# Designing a minibinder for RsfS

The target is the ribosomal silencing factor RsfS from Pseudomonadota.

Target sequence: MKSSSSPEHTPPSVPNPTSLQRWVSNPSLLAQTVIQALEDIKAKDIEQLEVRTLTSLFDTLIIASADSTRQTRALARHVEDQVRALGAPILSTEGQHSGEWILVDLGSVIVHIMQPAVRTYYDLTTLWQRPGNRPEAPPRAA

Starting binder sequence: MEEIAFGLPELLRMAAEPKDPTGVRVLVAMIKRVLPEFAGQPETYDRIKRRREELEAEFERRMAQ

Modelled complex:
Amino acid sequence: MKSSSSPEHTPPSVPNPTSLQRWVSNPSLLAQTVIQALEDIKAKDIEQLEVRTLTSLFDTLIIASADSTRQTRALARHVEDQVRALGAPILSTEGQHSGEWILVDLGSVIVHIMQPAVRTYYDLTTLWQRPGNRPEAPPRAA
Amino acid sequence: MEEIAFGLPELLRMAAEPKDPTGVRVLVAMIKRVLPEFAGQPETYDRIKRRREELEAEFERRMAQ
């Protein structure tokens, strides 16, 4: 049984936070862990978008590419493993069977692992930064 | 006075014309993830929820044929 809410239990101002609990009060640590996991398996074109100004439901999108579905699935598995080692919850994973586009929902961080052609077709970076949503923000440099 | 927080019409359009079945499931998951943004707008919330459900049903019908 796991909580699908935020991290295991932040209800308390826990008296003695451990290193595992630092991710709960530090969203950047979760994102850094994801980035490192993606780098470990040689993901390409890793992009981090801060979307807190566009939505209240999560803070950060991380998008990365890999050429084969074997690699995309390995990336997703490694991200999950490293996040679990941090003590953070994984709310859902979608697309893992096919591997062409895998979404890993970590609550405050959403991870997209896509083959390059799929990434180009859907262009998620532009979707989240288009004026139709909110004032346009410059894309992150590649 | 509708939403528009982050390209919802574009997201729904992409989900209606998917490149492949895997993309549809991820797009639907994204729609589900953002649906609570509209909790304070009951009409918009219901429209988006219903549209997501329609897209899922249409996709399942096409895949079954």

Every structure and every change in binding described here is a computational prediction, with no measurement to confirm it.

## The binder's first helix

Step 1 combines A5L and F6Y. Binder Ala5 only grazes target Leu54, while Phe6 brushes target Leu54 and Trp128. Predicted affinity rises, and the pair becomes the current lead. Neither new side chain holds a steady contact, but binder Asp20 gains a hydrogen bond to target Tyr122 and Met30 settles against target Leu103, so the benefit may be indirect.

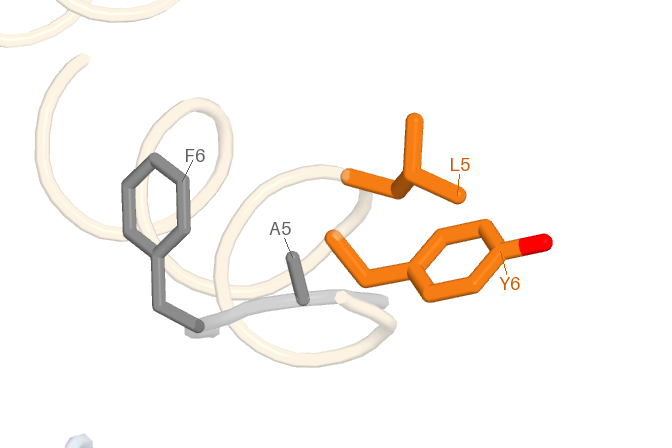
F6Y and A5L, with the old binder laid onto the new pose and no target residue near enough to draw; close-ups show old side chains in gray, new ones in orange and target residues in blue. Only one of the repeated predictions is pictured each time, with dashes for its possible hydrogen bonds; the text goes by what most predictions agree on, which may be fewer bonds.

Step 2 tries L11T, where the binder's leucine rests against target Tyr122. Predicted affinity falls sharply, and the edit is dropped. The variant has no reliable modelled pose, but a short, polar threonine would probably cover the aromatic ring poorly.

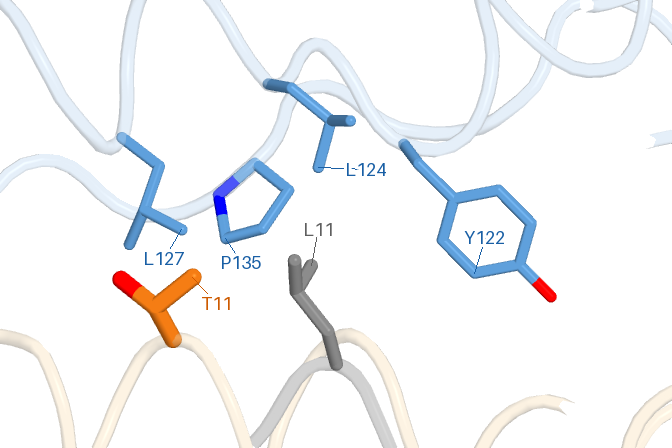
L11T laid onto the earlier pose, with target Tyr122, Leu124, Leu127 and Pro135.

In step 3, L5A restores the original alanine in place of a leucine with no lasting target contact. The reversal is predicted to stabilize the complex and is kept. Ala5 makes no steady contact either, though binder Ile4 now reaches target Leu127. Only F6Y separates this lead from the start, so the tyrosine earns the credit for the earlier gain.

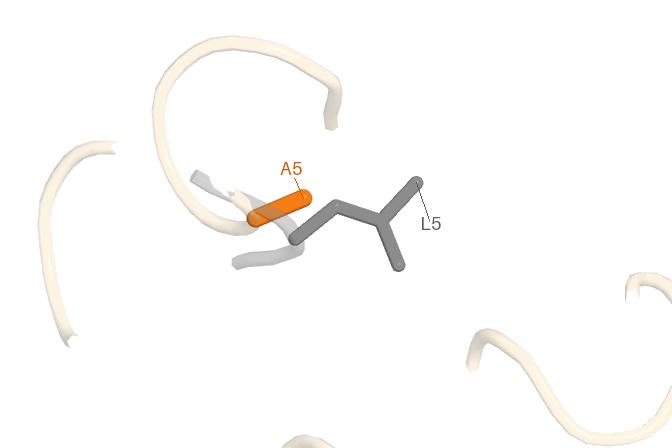
L5A, with no target residue close enough to be drawn.

## The second helix and the target's strands

Step 4 is R25M, at a binder arginine that lightly touches target Glu94. The edit is predicted to destabilize the complex strongly and is set aside. Met25 finds no steady partner, and binder Met1, Ile4 and Leu8 lose their packing as other contacts form. Position 25 may benefit from a polar side chain, although so light a contact hardly explains the size of the loss.

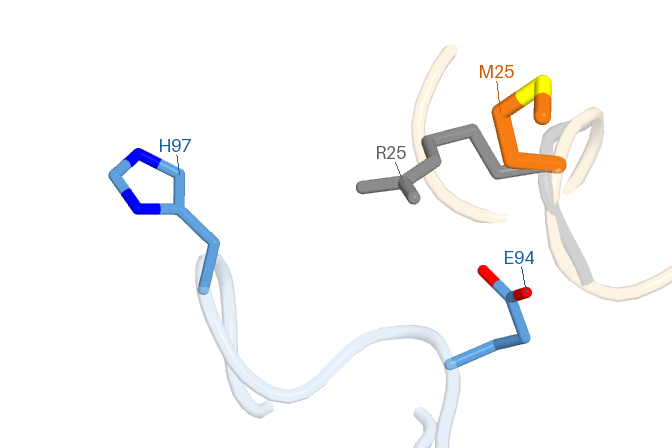
R25M beside target Glu94 and His97.

Step 5 makes M30E, replacing a binder methionine that lies on target Leu103 and His112. A steep fall in predicted affinity rules it out. No trustworthy pose emerges. The likely problem is the cost of burying a carboxylate on a largely nonpolar surface.

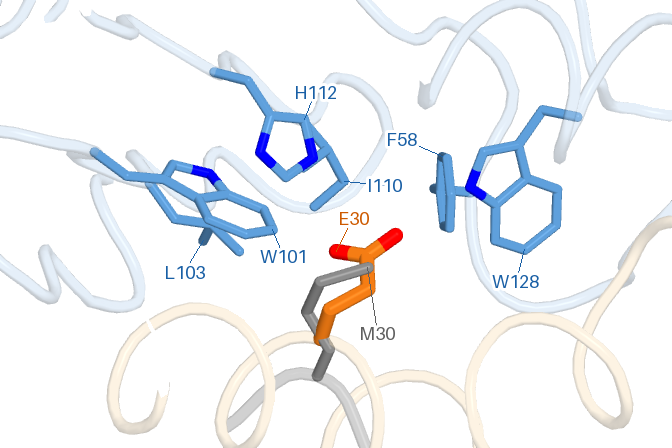
M30E among target Phe58, Trp101, Leu103, Ile110, His112 and Trp128.

## The aromatic patch and the third helix

Step 6 introduces P18R at the end of the binder's first helix, where proline just skims target Tyr121. Predicted affinity rises substantially, and Arg18 joins the current lead. The arginine lies against Tyr121, and binder Met30 adds a contact with target Ile110. A long side chain with a flat, positive tip suits an aromatic ring, which plausibly outweighs the loss of a backbone hydrogen bond between binder Met14 and that tyrosine.

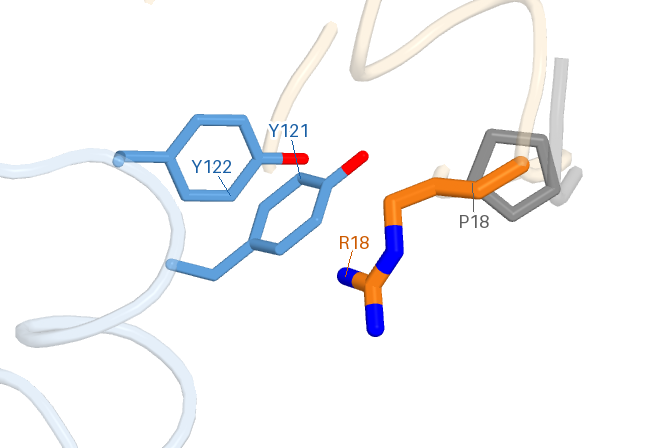
P18R with target Tyr121 and Tyr122.

Step 7 tests R52M in the binder's third helix, where the arginine has no regular contact with the target. Predicted affinity is essentially unchanged, so the lead stays as it is. Methionine makes no steady contact either, as expected for a position outside the interface.

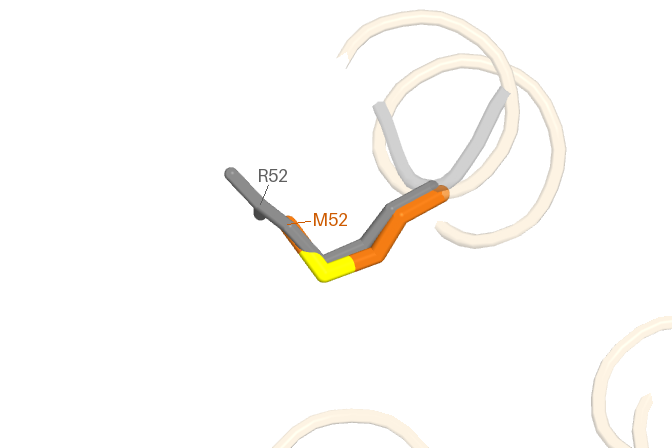
R52M, with no target residue within drawing range.

Step 8, G23A, adds a methyl group to the second helix, where glycine sits at the edge of contact with target Trp101 and Tyr122. The modelled complex is about as stable as before, and Gly23 stays. Alanine does pack against both rings, so there seems to be room for it, but an extra contact need not bring a gain.

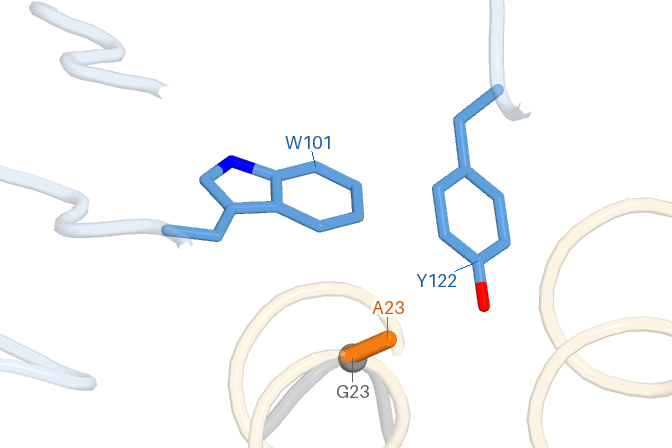
G23A next to target Trp101 and Tyr122.

One turn along, step 9 makes L27G, removing a binder side chain that presses on the same target Trp101 and Tyr122. Predicted affinity falls, and the leucine is retained. Glycine holds neither ring. Binder Leu11 picks up the tryptophan and Met14 the tyrosine, but this apparently cannot make up for the lost packing and glycine's tendency to loosen a helix.

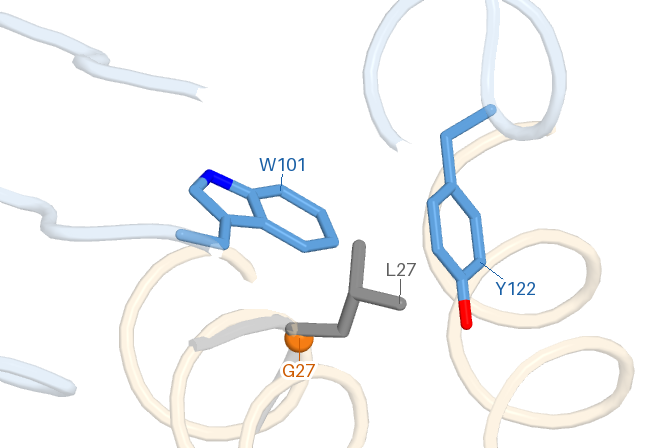
L27G with target Trp101 and Tyr122.

Step 10 places D20F in the loop between the binder's first two helices. The aspartate hydrogen-bonds to target Tyr122 but also sits near the like charge of target Glu100. The swap is predicted to destabilize the complex severely and goes no further. Phe20 has no steady contact, the binder shifts, and its Arg18 leaves target Tyr121. The hydrogen bond, or the loop shape that aspartate supports, seems to matter more than the repulsion.

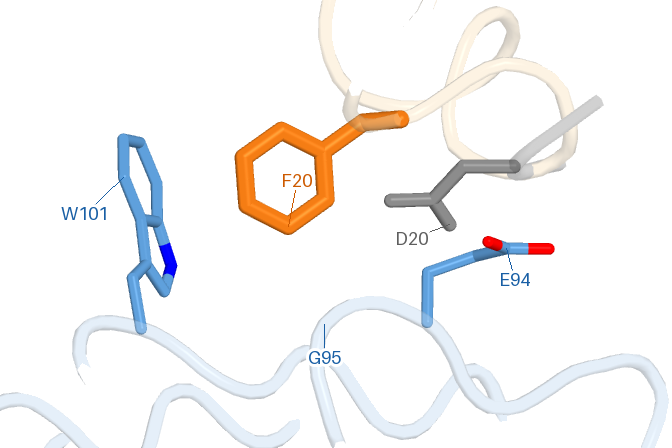
D20F, with the old binder laid onto the new pose, and target Glu94, Gly95 and Trp101.

## The site around target Asp105

Step 11 pairs A15I with R33N. Binder Ala15 sits against target Tyr122. Arg33, on the second helix, forms a salt bridge with target Asp105, hydrogen-bonds to the backbone of target Leu57 and Gly107, and leans on target Phe58 and Ile110. Predicted affinity plunges, and neither edit is kept. The variant cannot be placed on the target with confidence. Asparagine lacks arginine's reach and charge, but either edit could be responsible.

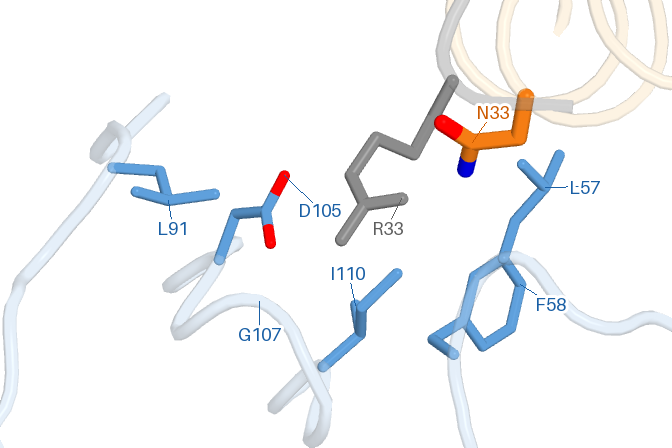
R33N laid onto the earlier pose, with target Leu57, Phe58, Leu91, Asp105, Gly107 and Ile110.

Step 12 changes that same arginine alone, with R33Y. This is predicted to destabilize the complex heavily, so Arg33 remains. Tyrosine touches target Asp105 and hydrogen-bonds to target Ser92, but the salt bridge and backbone hydrogen bonds are gone. The site appears to need a positive group that can donate several hydrogen bonds at once.

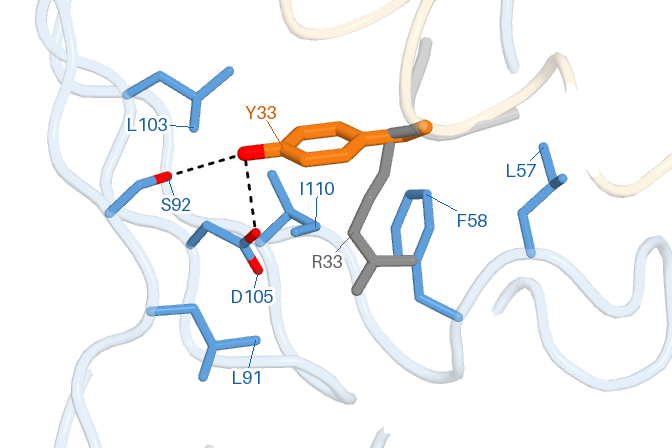
R33Y with target Leu57, Phe58, Ser92, Asp105 and Ile110.

## The first helix and the interface edges

Step 13 tries E2Y near the binder's N-terminus, where glutamate makes only glancing contact with target Arg134. Predicted affinity holds level, and the edit is not adopted. Tyr2 has no lasting partner, which suggests this position contributes little.

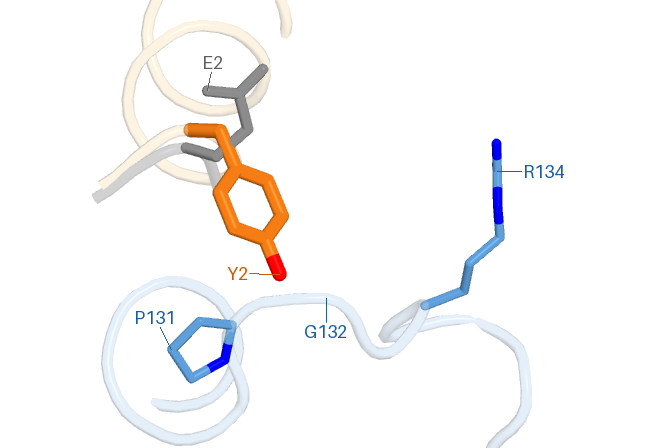
E2Y near target Pro131, Gly132 and Arg134.

Step 14 is P9L, at a proline in the binder's first helix with no steady target contact. The change is predicted to stabilize the complex and enters the current lead. Leu9 also stays off the target, but binder Met1 gains target Trp128, while a few contacts elsewhere fade. Replacing proline may let the helix sit more favorably, though the contacts alone do not explain the gain.

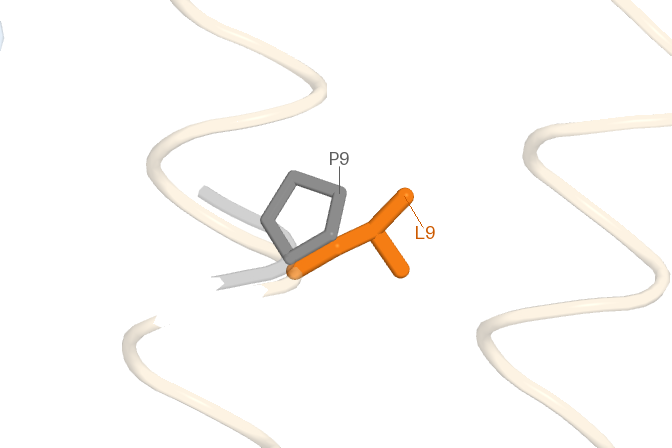
P9L, with no target residue near enough to show.

Step 15 makes A15M, lengthening the binder side chain that rests on target Tyr122. Down goes predicted affinity, by a wide margin, and alanine stays. Methionine still touches the tyrosine, but binder Asp20 loses its hydrogen bond to that residue and Leu27 loses its packing there. The extra bulk probably pushes these neighbors away from the ring.

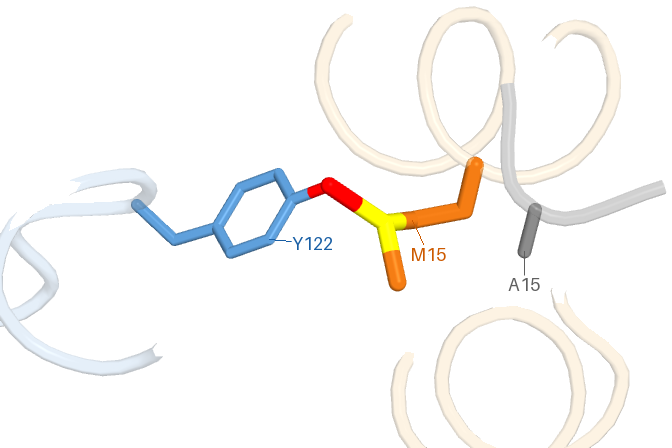
A15M against target Tyr122.

Step 16 combines A15I, at that same contact with target Tyr122, and E37I, where the binder's second-helix glutamate packs against and hydrogen-bonds to target Thr55. The pair is predicted to destabilize the complex greatly and is discarded. Ile37 touches target Thr55 and Leu57 without the hydrogen bond. Ile15 reaches target Trp101 as well as Tyr122, and binder Asp20 and Leu27 again lose the tyrosine. That echo of A15M suggests crowding, but the two edits' effects cannot be separated.

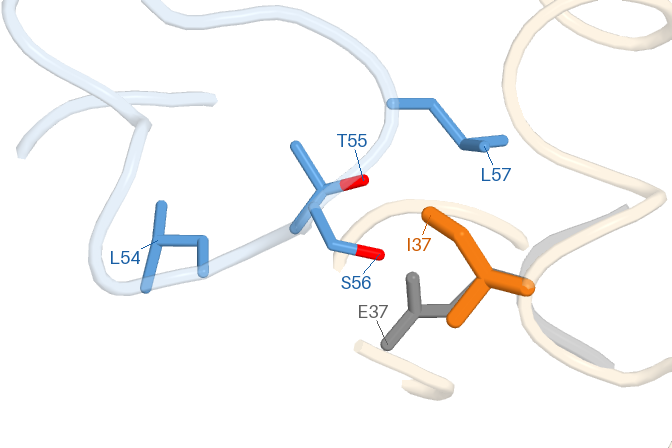
E37I with target Leu54, Thr55, Ser56 and Leu57.

Step 17 brings together M1V and R25E. Binder Met1 lies across target Leu54, Thr55 and Trp128, and Arg25 now forms a salt bridge with target Glu94. Predicted affinity falls, leaving the lead unchanged. Val1 no longer reaches the tryptophan. Glu25 faces the like charge of Glu94, though it hydrogen-bonds to the backbone of target Gly95. Either edit may contribute, and since this loss is milder than with R25M, charge alone probably does not explain position 25.

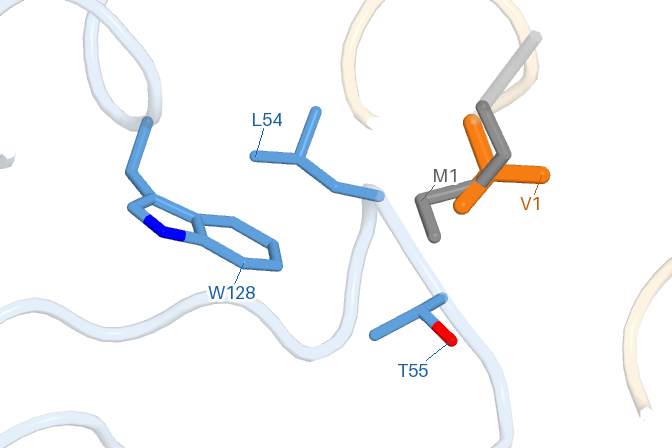
M1V with target Leu54, Thr55 and Trp128.

## What RsfS wants from a binder

The best design is the lead from step 14, carrying F6Y, P9L and P18R. Its modelled interface is confident, and its predicted affinity is far above the starting binder's.

Final binder sequence: MEEIAYGLLELLRMAAERKDPTGVRVLVAMIKRVLPEFAGQPETYDRIKRRREELEAEFERRMAQ

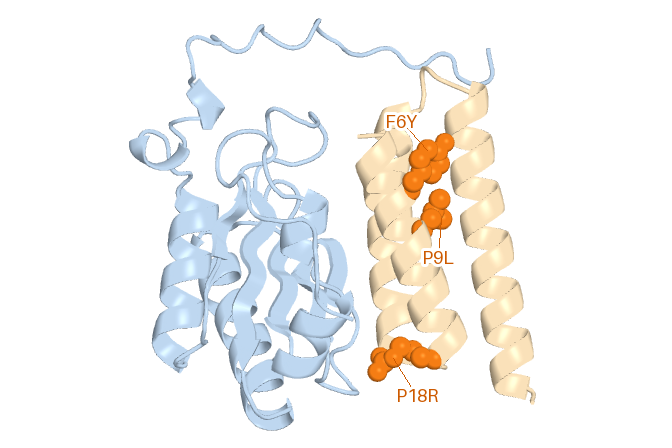
The final complex, with the target in pale blue, the binder in pale orange and side chains that differ from the start as orange spheres.

The predictions favor close packing around target Trp101, Tyr121 and Tyr122. On the binder, that means leucines at 11 and 27, an arginine at 18 to lie on Tyr121, and a small alanine at 15. Binder Asp20 is worth keeping for its hydrogen bond to Tyr122, despite the negative charge nearby.

Across the target's strands, they favor a nonpolar side chain at binder position 30, over target Leu103 and Ile110, and an arginine at 33 to engage target Asp105 and the neighboring backbone. Binder Arg25 is preferred opposite target Glu94. The case for binder Met1 and Glu37 is less certain, because each was changed only alongside another edit. Binder Tyr6 and Leu9 appear to help without steady target contacts, while positions 2, 23 and 52 tolerate the substitutions tried.

The changes to avoid, by these predictions, are bulk at binder position 15, a negative charge at 30, smaller side chains at 11 or 27, and trading the polar contacts at 20 or 33 for an aromatic ring.